A nanobody against the putative lipoprotein YbaY

A methionine stood out at this site. It sat in a loop of the target, the putative lipoprotein YbaY from Halomonas, and all three CDRs of our starting nanobody met around it. The structures and changes in binding I describe were all predicted by computation, and none was seen in an experiment.

The target sequence: MLPFATYLVHGVLILGQEVASFSGATVRVYIEEVSRMDAPAEILAKESISDVHHQAGKASCLDFALRAGPVDPAAHYSVRAHVDLDNNGKLDPGDLVTVESYPVLTFGHPDHVTLHVRKVE

The starting nanobody: QVQLQESGGGLVQAGGSLRLSCAASGSTSGINNMGWYRQAPGKEREFVATINTGGSTKYADSVKGRFTISRDNAKNTVYLQMNSLKPEDTAVYYCAVRKLQPGQPGAYDMYWGQGTQVTVSS

Residues were numbered sequentially along each chain, not by an antibody scheme. That methionine was target M37, flanked by binder N33, T50, R98 and M110. CDR3 also reached target E32, A41, R80 and V99, while CDR2 lay against target H76 and F107. Each step made replacements in the binder and was compared with the baseline, the best design up to that point.

Step 1. G106S, in CDR3, was predicted to be strongly deleterious. The glycine had used its backbone to hydrogen-bond with target E32 and with the backbone of target A41. With serine, the complex could not be modelled reliably. Where main chains approach so closely, even a small side chain may lack room, or may disfavor a bend that glycine allows.

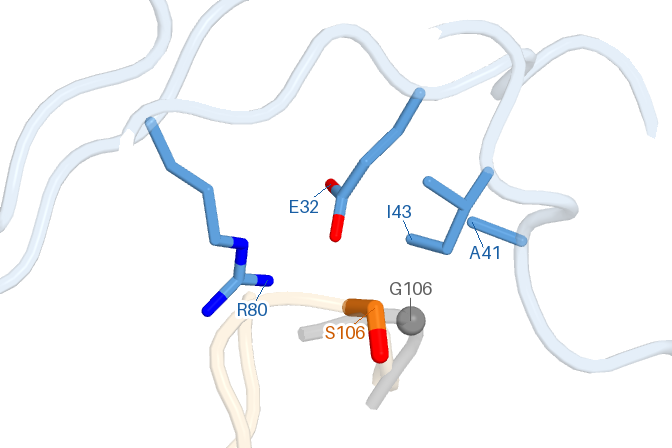
G106S overlaid on the earlier pose near target E32, A41, I43 and R80, with the old side chain gray, the new one orange and target residues blue. Throughout, dashed lines are the polar contacts of just the one model drawn; only those that persist from model to model count as bonds in the text.

Step 2. Together, N52H, L100Y and Q104Y were predicted to be neutral. In CDR2, H52 still leaned on target H76 but lacked the asparagine's hydrogen bond. In CDR3, Y100 extended the leucine's contact with target R80 and V99 to T98, E100 and S101, hydrogen-bonding with R80 and T98. Y104 added contact with target K90 and L91. However, binder G106 lost its bond to target A41, and binder T50 left target M37. The added contacts brought no net gain, and the baseline stayed.

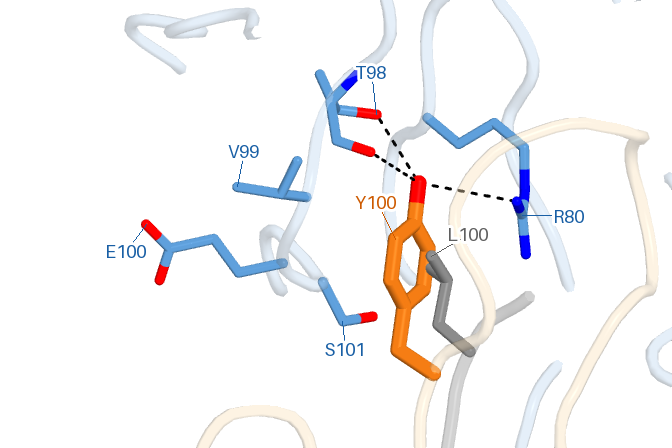
L100Y beside target R80, T98, V99, E100 and S101.

Step 3. The prediction for Y108I, in CDR3, was strongly deleterious. The tyrosine had hydrogen-bonded to target E32 and rested against V34 and A41. Isoleucine left no trustworthy binding arrangement. It cannot make that bond, and its branching close to the backbone may also have suited the loop poorly.

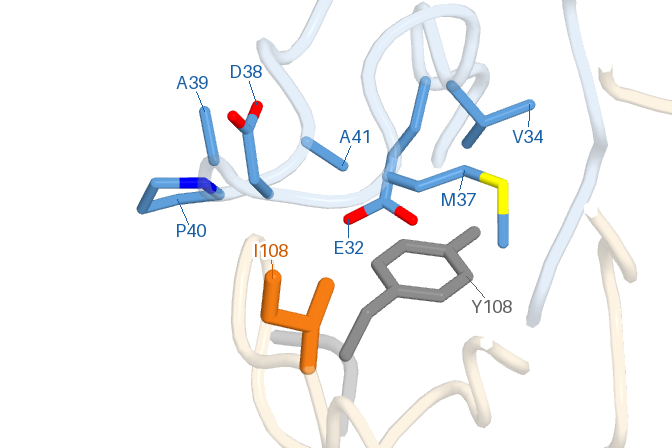
Y108I with target E32, V34 and the stretch from M37 to A41.

Step 4. S29K, V97F and R98L were jointly predicted to be strongly deleterious, with no dependable complex. S29 in CDR1 had only grazed target V99 and E100, and V97 in CDR3 had only grazed target M37. Binder R98 had done much more, hydrogen-bonding to the backbone of target R36, M37 and A39. Losing it was the likeliest cause, though the three replacements could not be separated.

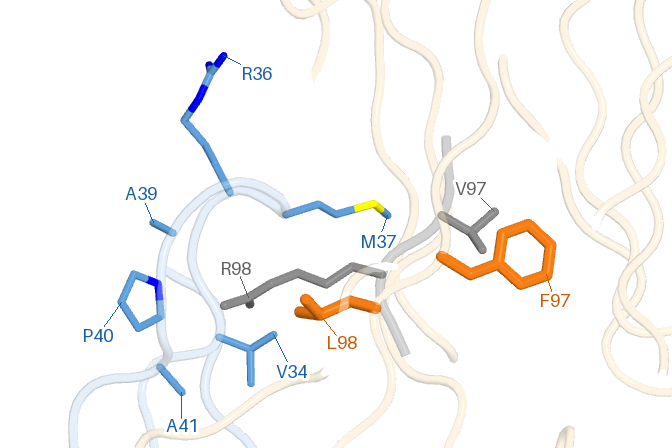
R98L and V97F near target V34, R36, M37, A39 and A41.

Step 5. N33M, in CDR1, came out neutral in the prediction. The asparagine had touched target M37, and the longer methionine touched both M37 and S35. A flexible, nonpolar side chain apparently fitted beside this loop without offering an advantage, so it was not kept.

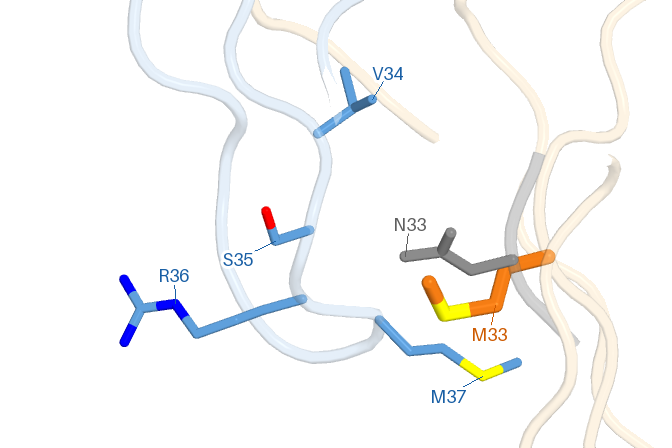
N33M beside target V34, S35, R36 and M37.

Step 6. The combination of N52S, R98L and G106N was predicted to be strongly deleterious. It altered the binder's contact with target H76, removed the arginine that held the target's M37 loop, and put a side chain on the glycine next to target E32 and A41. No convincing complex emerged, and any of the three could have been responsible.

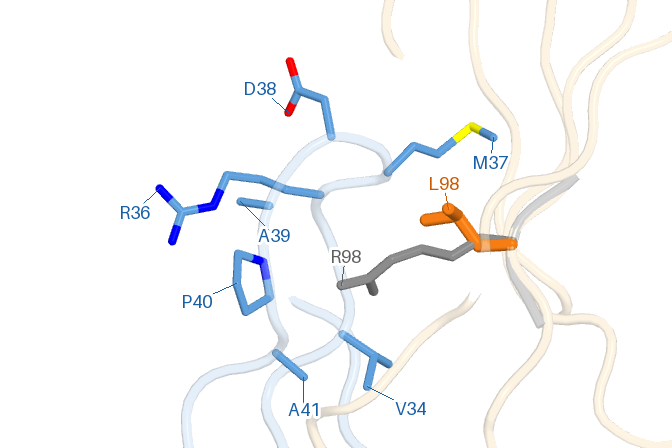
R98L overlaid on the earlier pose, with target V34 and R36 through A41.

Step 7. L100G was predicted to have a strongly deleterious effect. The leucine had lain against target R80 and V99, and without it the binder found no reliable placement. Since tyrosine had been tolerated in step 2, this position probably needed bulk to cover the valine and the hydrocarbon part of the arginine. Glycine may also have loosened CDR3.

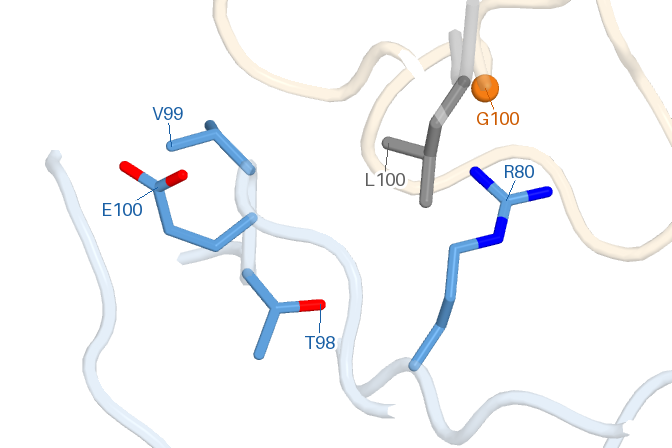
L100G facing target R80, T98, V99 and E100.

Step 8. On its own, R98V was predicted to be strongly deleterious, again without a credible complex. Arginine can donate several hydrogen bonds to backbone carbonyls, and here it had engaged target R36, M37 and A39. Valine is short and has no side-chain donor, which probably left that loop unsecured.

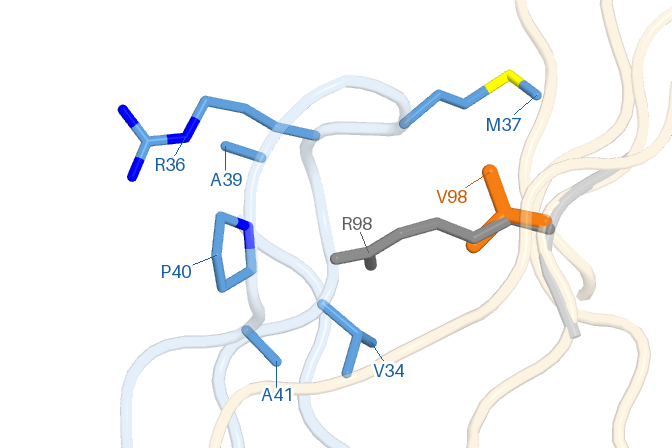
R98V overlaid on the earlier pose, near target R36, M37, A39 and A41.

Step 9. For G35A, in CDR1, the predicted effect was neutral. The added methyl group turned a glancing contact with target M37 into a closer one, while binder T50 lost its contact with the same methionine. One contact seemed to have been traded for another, and we still had the starting design as the baseline.

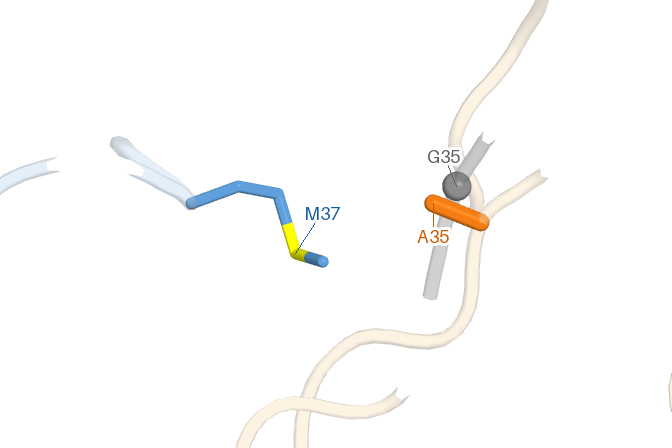
G35A next to target M37.

Step 10. Y108K was predicted to be beneficial, and it became the baseline. The tyrosine's contacts with target E32, V34 and A41 disappeared, and the lysine made no lasting contact of its own. The interface shifted elsewhere. Binder N32 gained a hydrogen bond to target S101, and binder N33 moved from target M37 to V34 and hydrogen-bonded to H76. Binder T50 left target M37, and binder N52 lost its bond to target H76. The tyrosine's bond was therefore dispensable, so its loss alone could not explain step 3. Perhaps a flexible, unbranched lysine let the binder settle in a way that isoleucine did not.

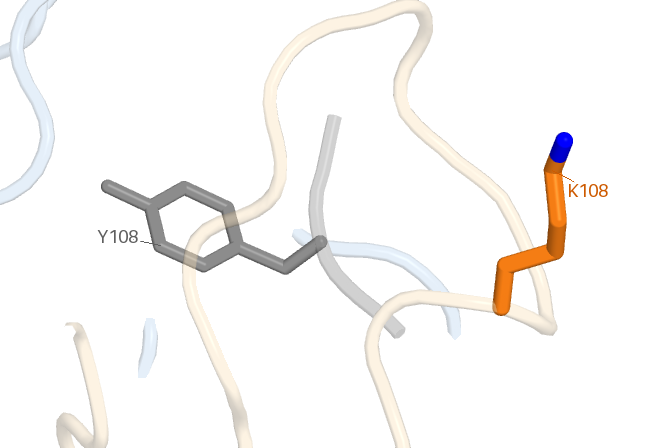
Y108K, with the earlier binder overlaid on the new pose and no target residue near enough to draw.

Step 11. G30R, G54A and S56V, taken together, were predicted to be strongly deleterious, and the binder's placement became uncertain. G30 in CDR1 had brushed target V99, and G54 in CDR2 had brushed target H109. S56 had rested on target H76 and F107, with a backbone hydrogen bond to H76. Added bulk may have crowded these spots, but no single replacement could be blamed.

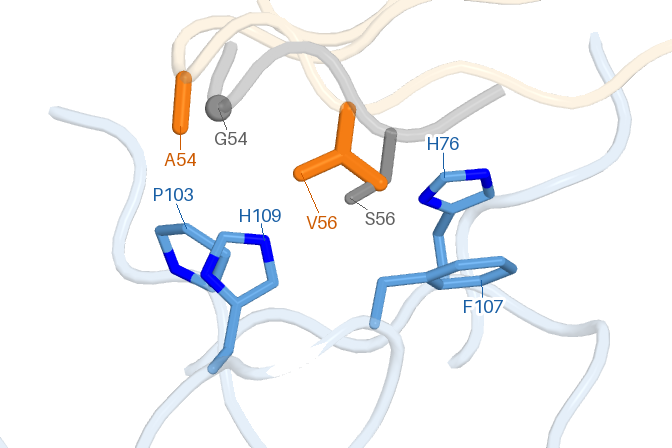
S56V and G54A near target H76, P103, F107 and H109.

Step 12. The set S29F, N32I and K108Y was predicted to be strongly deleterious. F29 made new contacts with target V99, E100 and R118, while I32 touched target S101 without the asparagine's hydrogen bond. Y108 recovered its contacts with target E32, V34 and A41. Binder N33 and T50 returned to target M37, N33 let go of target V34 and H76, and framework Y37 lost a hydrogen bond to target R36. This looked like a reversal of step 10, though the CDR1 replacements may have contributed.

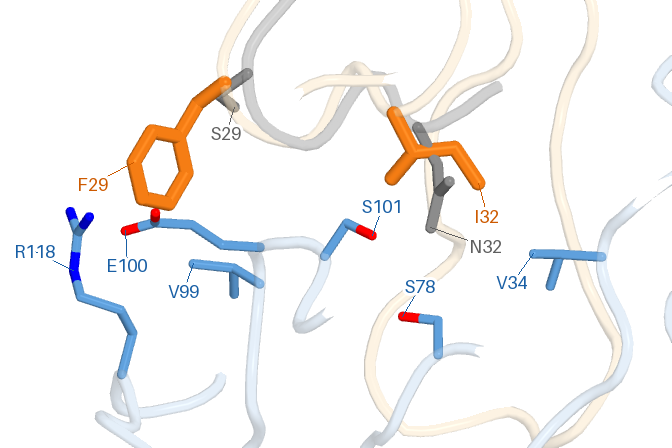
N32I and S29F among target V34, S78, V99, E100, S101 and R118.

Step 13. G54S, S56D and M110I were together predicted to be beneficial, and all three entered the baseline. In CDR2, S54 only skimmed target P103 and H109. D56 kept the serine's contacts with target H76 and F107 and added a hydrogen bond to H109, while binder N52 lost its own bond to that histidine. In CDR3, I110 retained the methionine's contacts with target M37 and A39 but not P40. A carboxylate is a good partner for histidine, which offered a plausible explanation, but the credit belonged to the set.

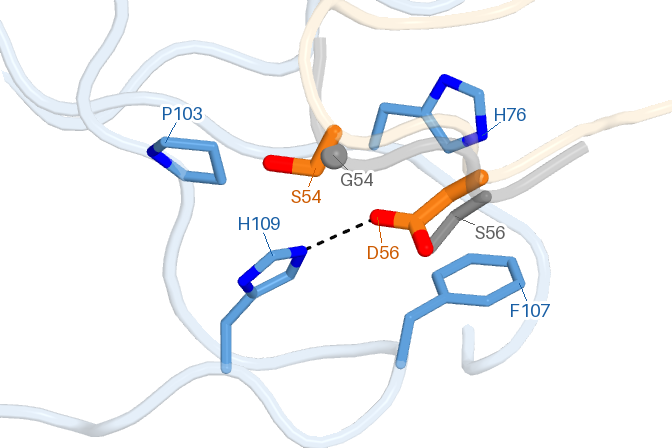
S56D and G54S beside target H76, P103, F107 and H109.

Step 14. Although a small change, N52T was predicted to be strongly deleterious. The asparagine had lain against target H76, and threonine gave no believable complex. Histidine had been tolerated in step 2, so a flat polar group may have suited the target's ring better than a short, branched side chain.

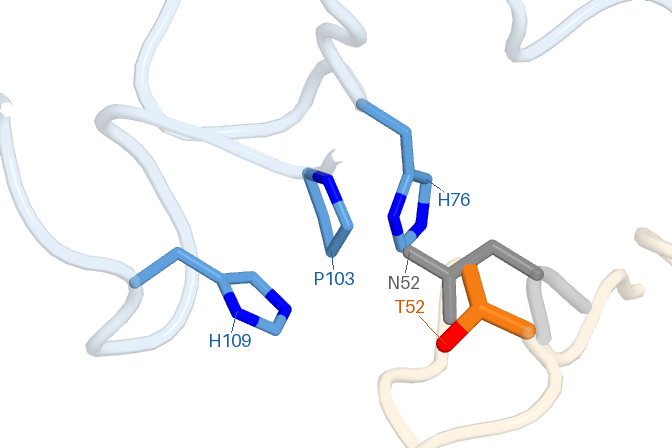
N52T near target H76, P103 and H109.

Step 15. R98L, now tested alone, was predicted to be strongly deleterious. In this baseline the arginine had touched target V34 and A41 and hydrogen-bonded to the backbone of R36 and A39. Leucine contacted target V34 and M37 but could make neither bond, and binder Y37 lost its bond to target R36. Binder L100 and Q104 gained contacts with target R80, yet the result suggested that these could not make up for the arginine's hold on the loop.

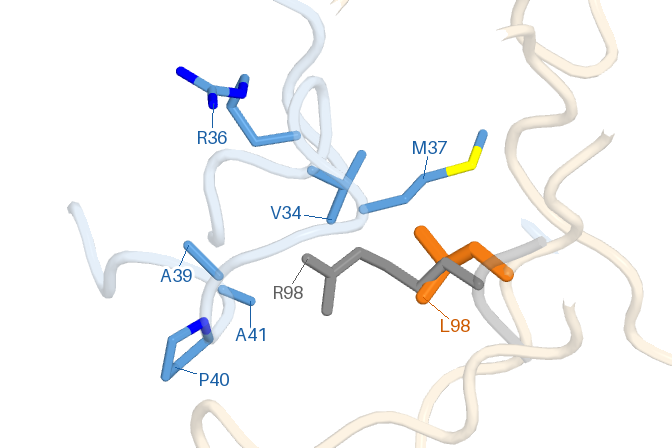
R98L with target V34, R36, M37, A39, P40 and A41.

Step 16. The joint prediction for N52E, P105I and A107P was strongly deleterious, with no well-defined complex. N52 had rested on target H76 and P105 on target Y30, while A107 had made no persistent contact. Moving a proline along CDR3 could have reshaped the loop, and glutamate placed a second negative charge near binder D56. The step did not distinguish these possibilities.

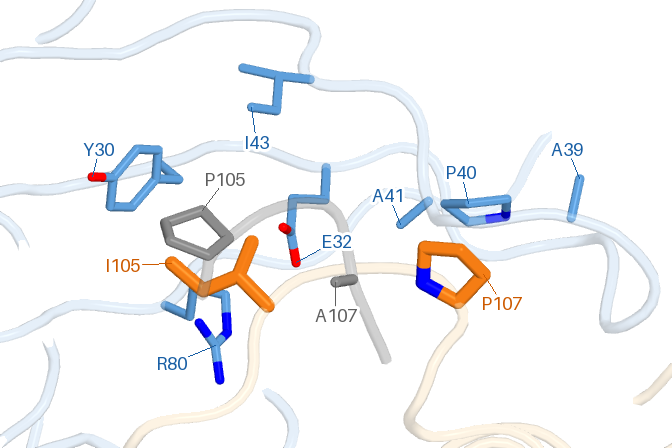
P105I and A107P overlaid on the earlier pose, near target Y30, E32, A41, I43 and R80.

Step 17. G103S, in CDR3, was predicted to be beneficial and was carried forward. The glycine had made only faint contact with target R80 and L91, and the serine held no regular contact with the target. Binder L100 gained contact with target R80, while binder Q101 lost its backbone bond to that arginine and binder P105 left target Y30. These contacts did not clearly explain the gain, although serine may have restricted the loop's flexibility.

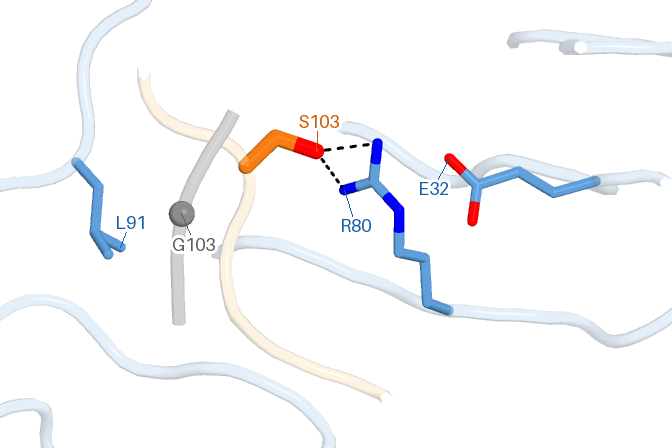
G103S near target E32, R80 and L91.

Step 18. M34F, T53L and R98Y were collectively predicted to be strongly deleterious, and no reliable arrangement was found. M34 in CDR1 had scarcely reached target M37, but T53 in CDR2 had hydrogen-bonded to target S101, which a leucine side chain cannot do. Tyrosine was also unlikely to reproduce the arginine's bonds to the backbone of target R36 and A39. Their separate effects remained unknown.

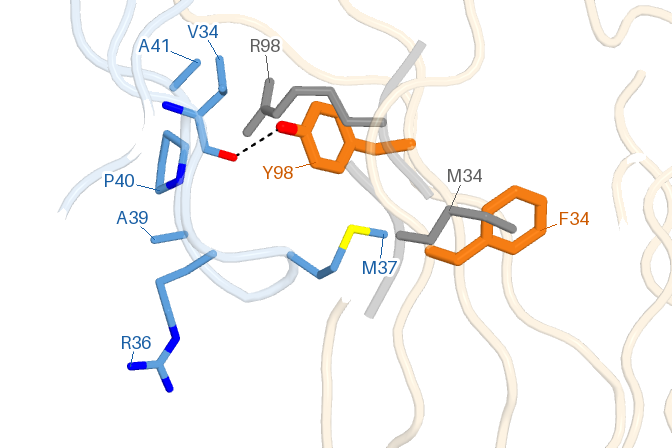
R98Y and M34F near target V34, R36, M37, A39 and A41.

The best design overall was the baseline from step 17, carrying G54S, S56D, G103S, Y108K and M110I. It was predicted to be a large improvement on the start, with a confidently modelled interface.

Its sequence: QVQLQESGGGLVQAGGSLRLSCAASGSTSGINNMGWYRQAPGKEREFVATINTSGDTKYADSVKGRFTISRDNAKNTVYLQMNSLKPEDTAVYYCAVRKLQPSQPGAKDIYWGQGTQVTVSS

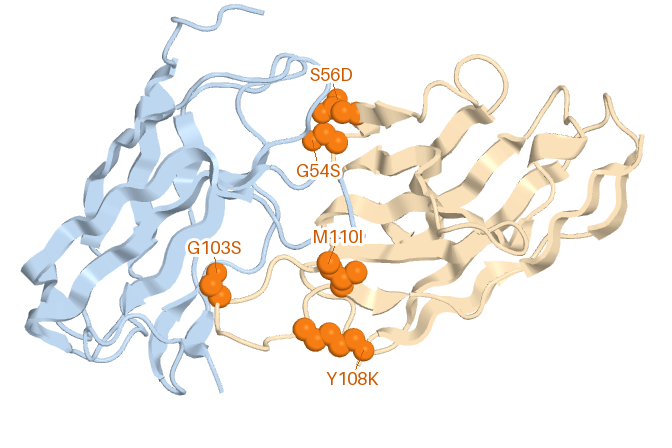
The whole final complex, with the target pale blue, the binder pale orange and the side chains that differ from the start as orange spheres.

So what did this target want? The predictions favored, above all, a hold on its M37 loop, with arginine at binder position 98 bonding to the backbone of target R36 and A39. Around it, binder A96 and I110 gave target M37 nonpolar company, and binder T50 bonded to target S35. The framework took part too: Y37 hydrogen-bonded to target R36, M37 and D38, F47 lay against R36, and W112 against D38.

Beyond that loop, the predictions favored a substantial side chain at binder position 100, such as leucine, over target R80 and V99. They favored polar partners for the target's histidines and serine: binder N33 and N52 at H76, D56 at H109, and N32 and T53 at S101. In CDR3 they preferred serine at 103 and lysine at 108, although neither gripped the target directly.

They argued against replacing binder R98, and against glycine at 100, threonine at 52, isoleucine at 108 and, at least in the starting design, serine at 106. Extra nonpolar contact alone brought no predicted gain. The favored design kept the arginine's hydrogen bonds, covered the methionine and met the polar parts of the site with polar side chains.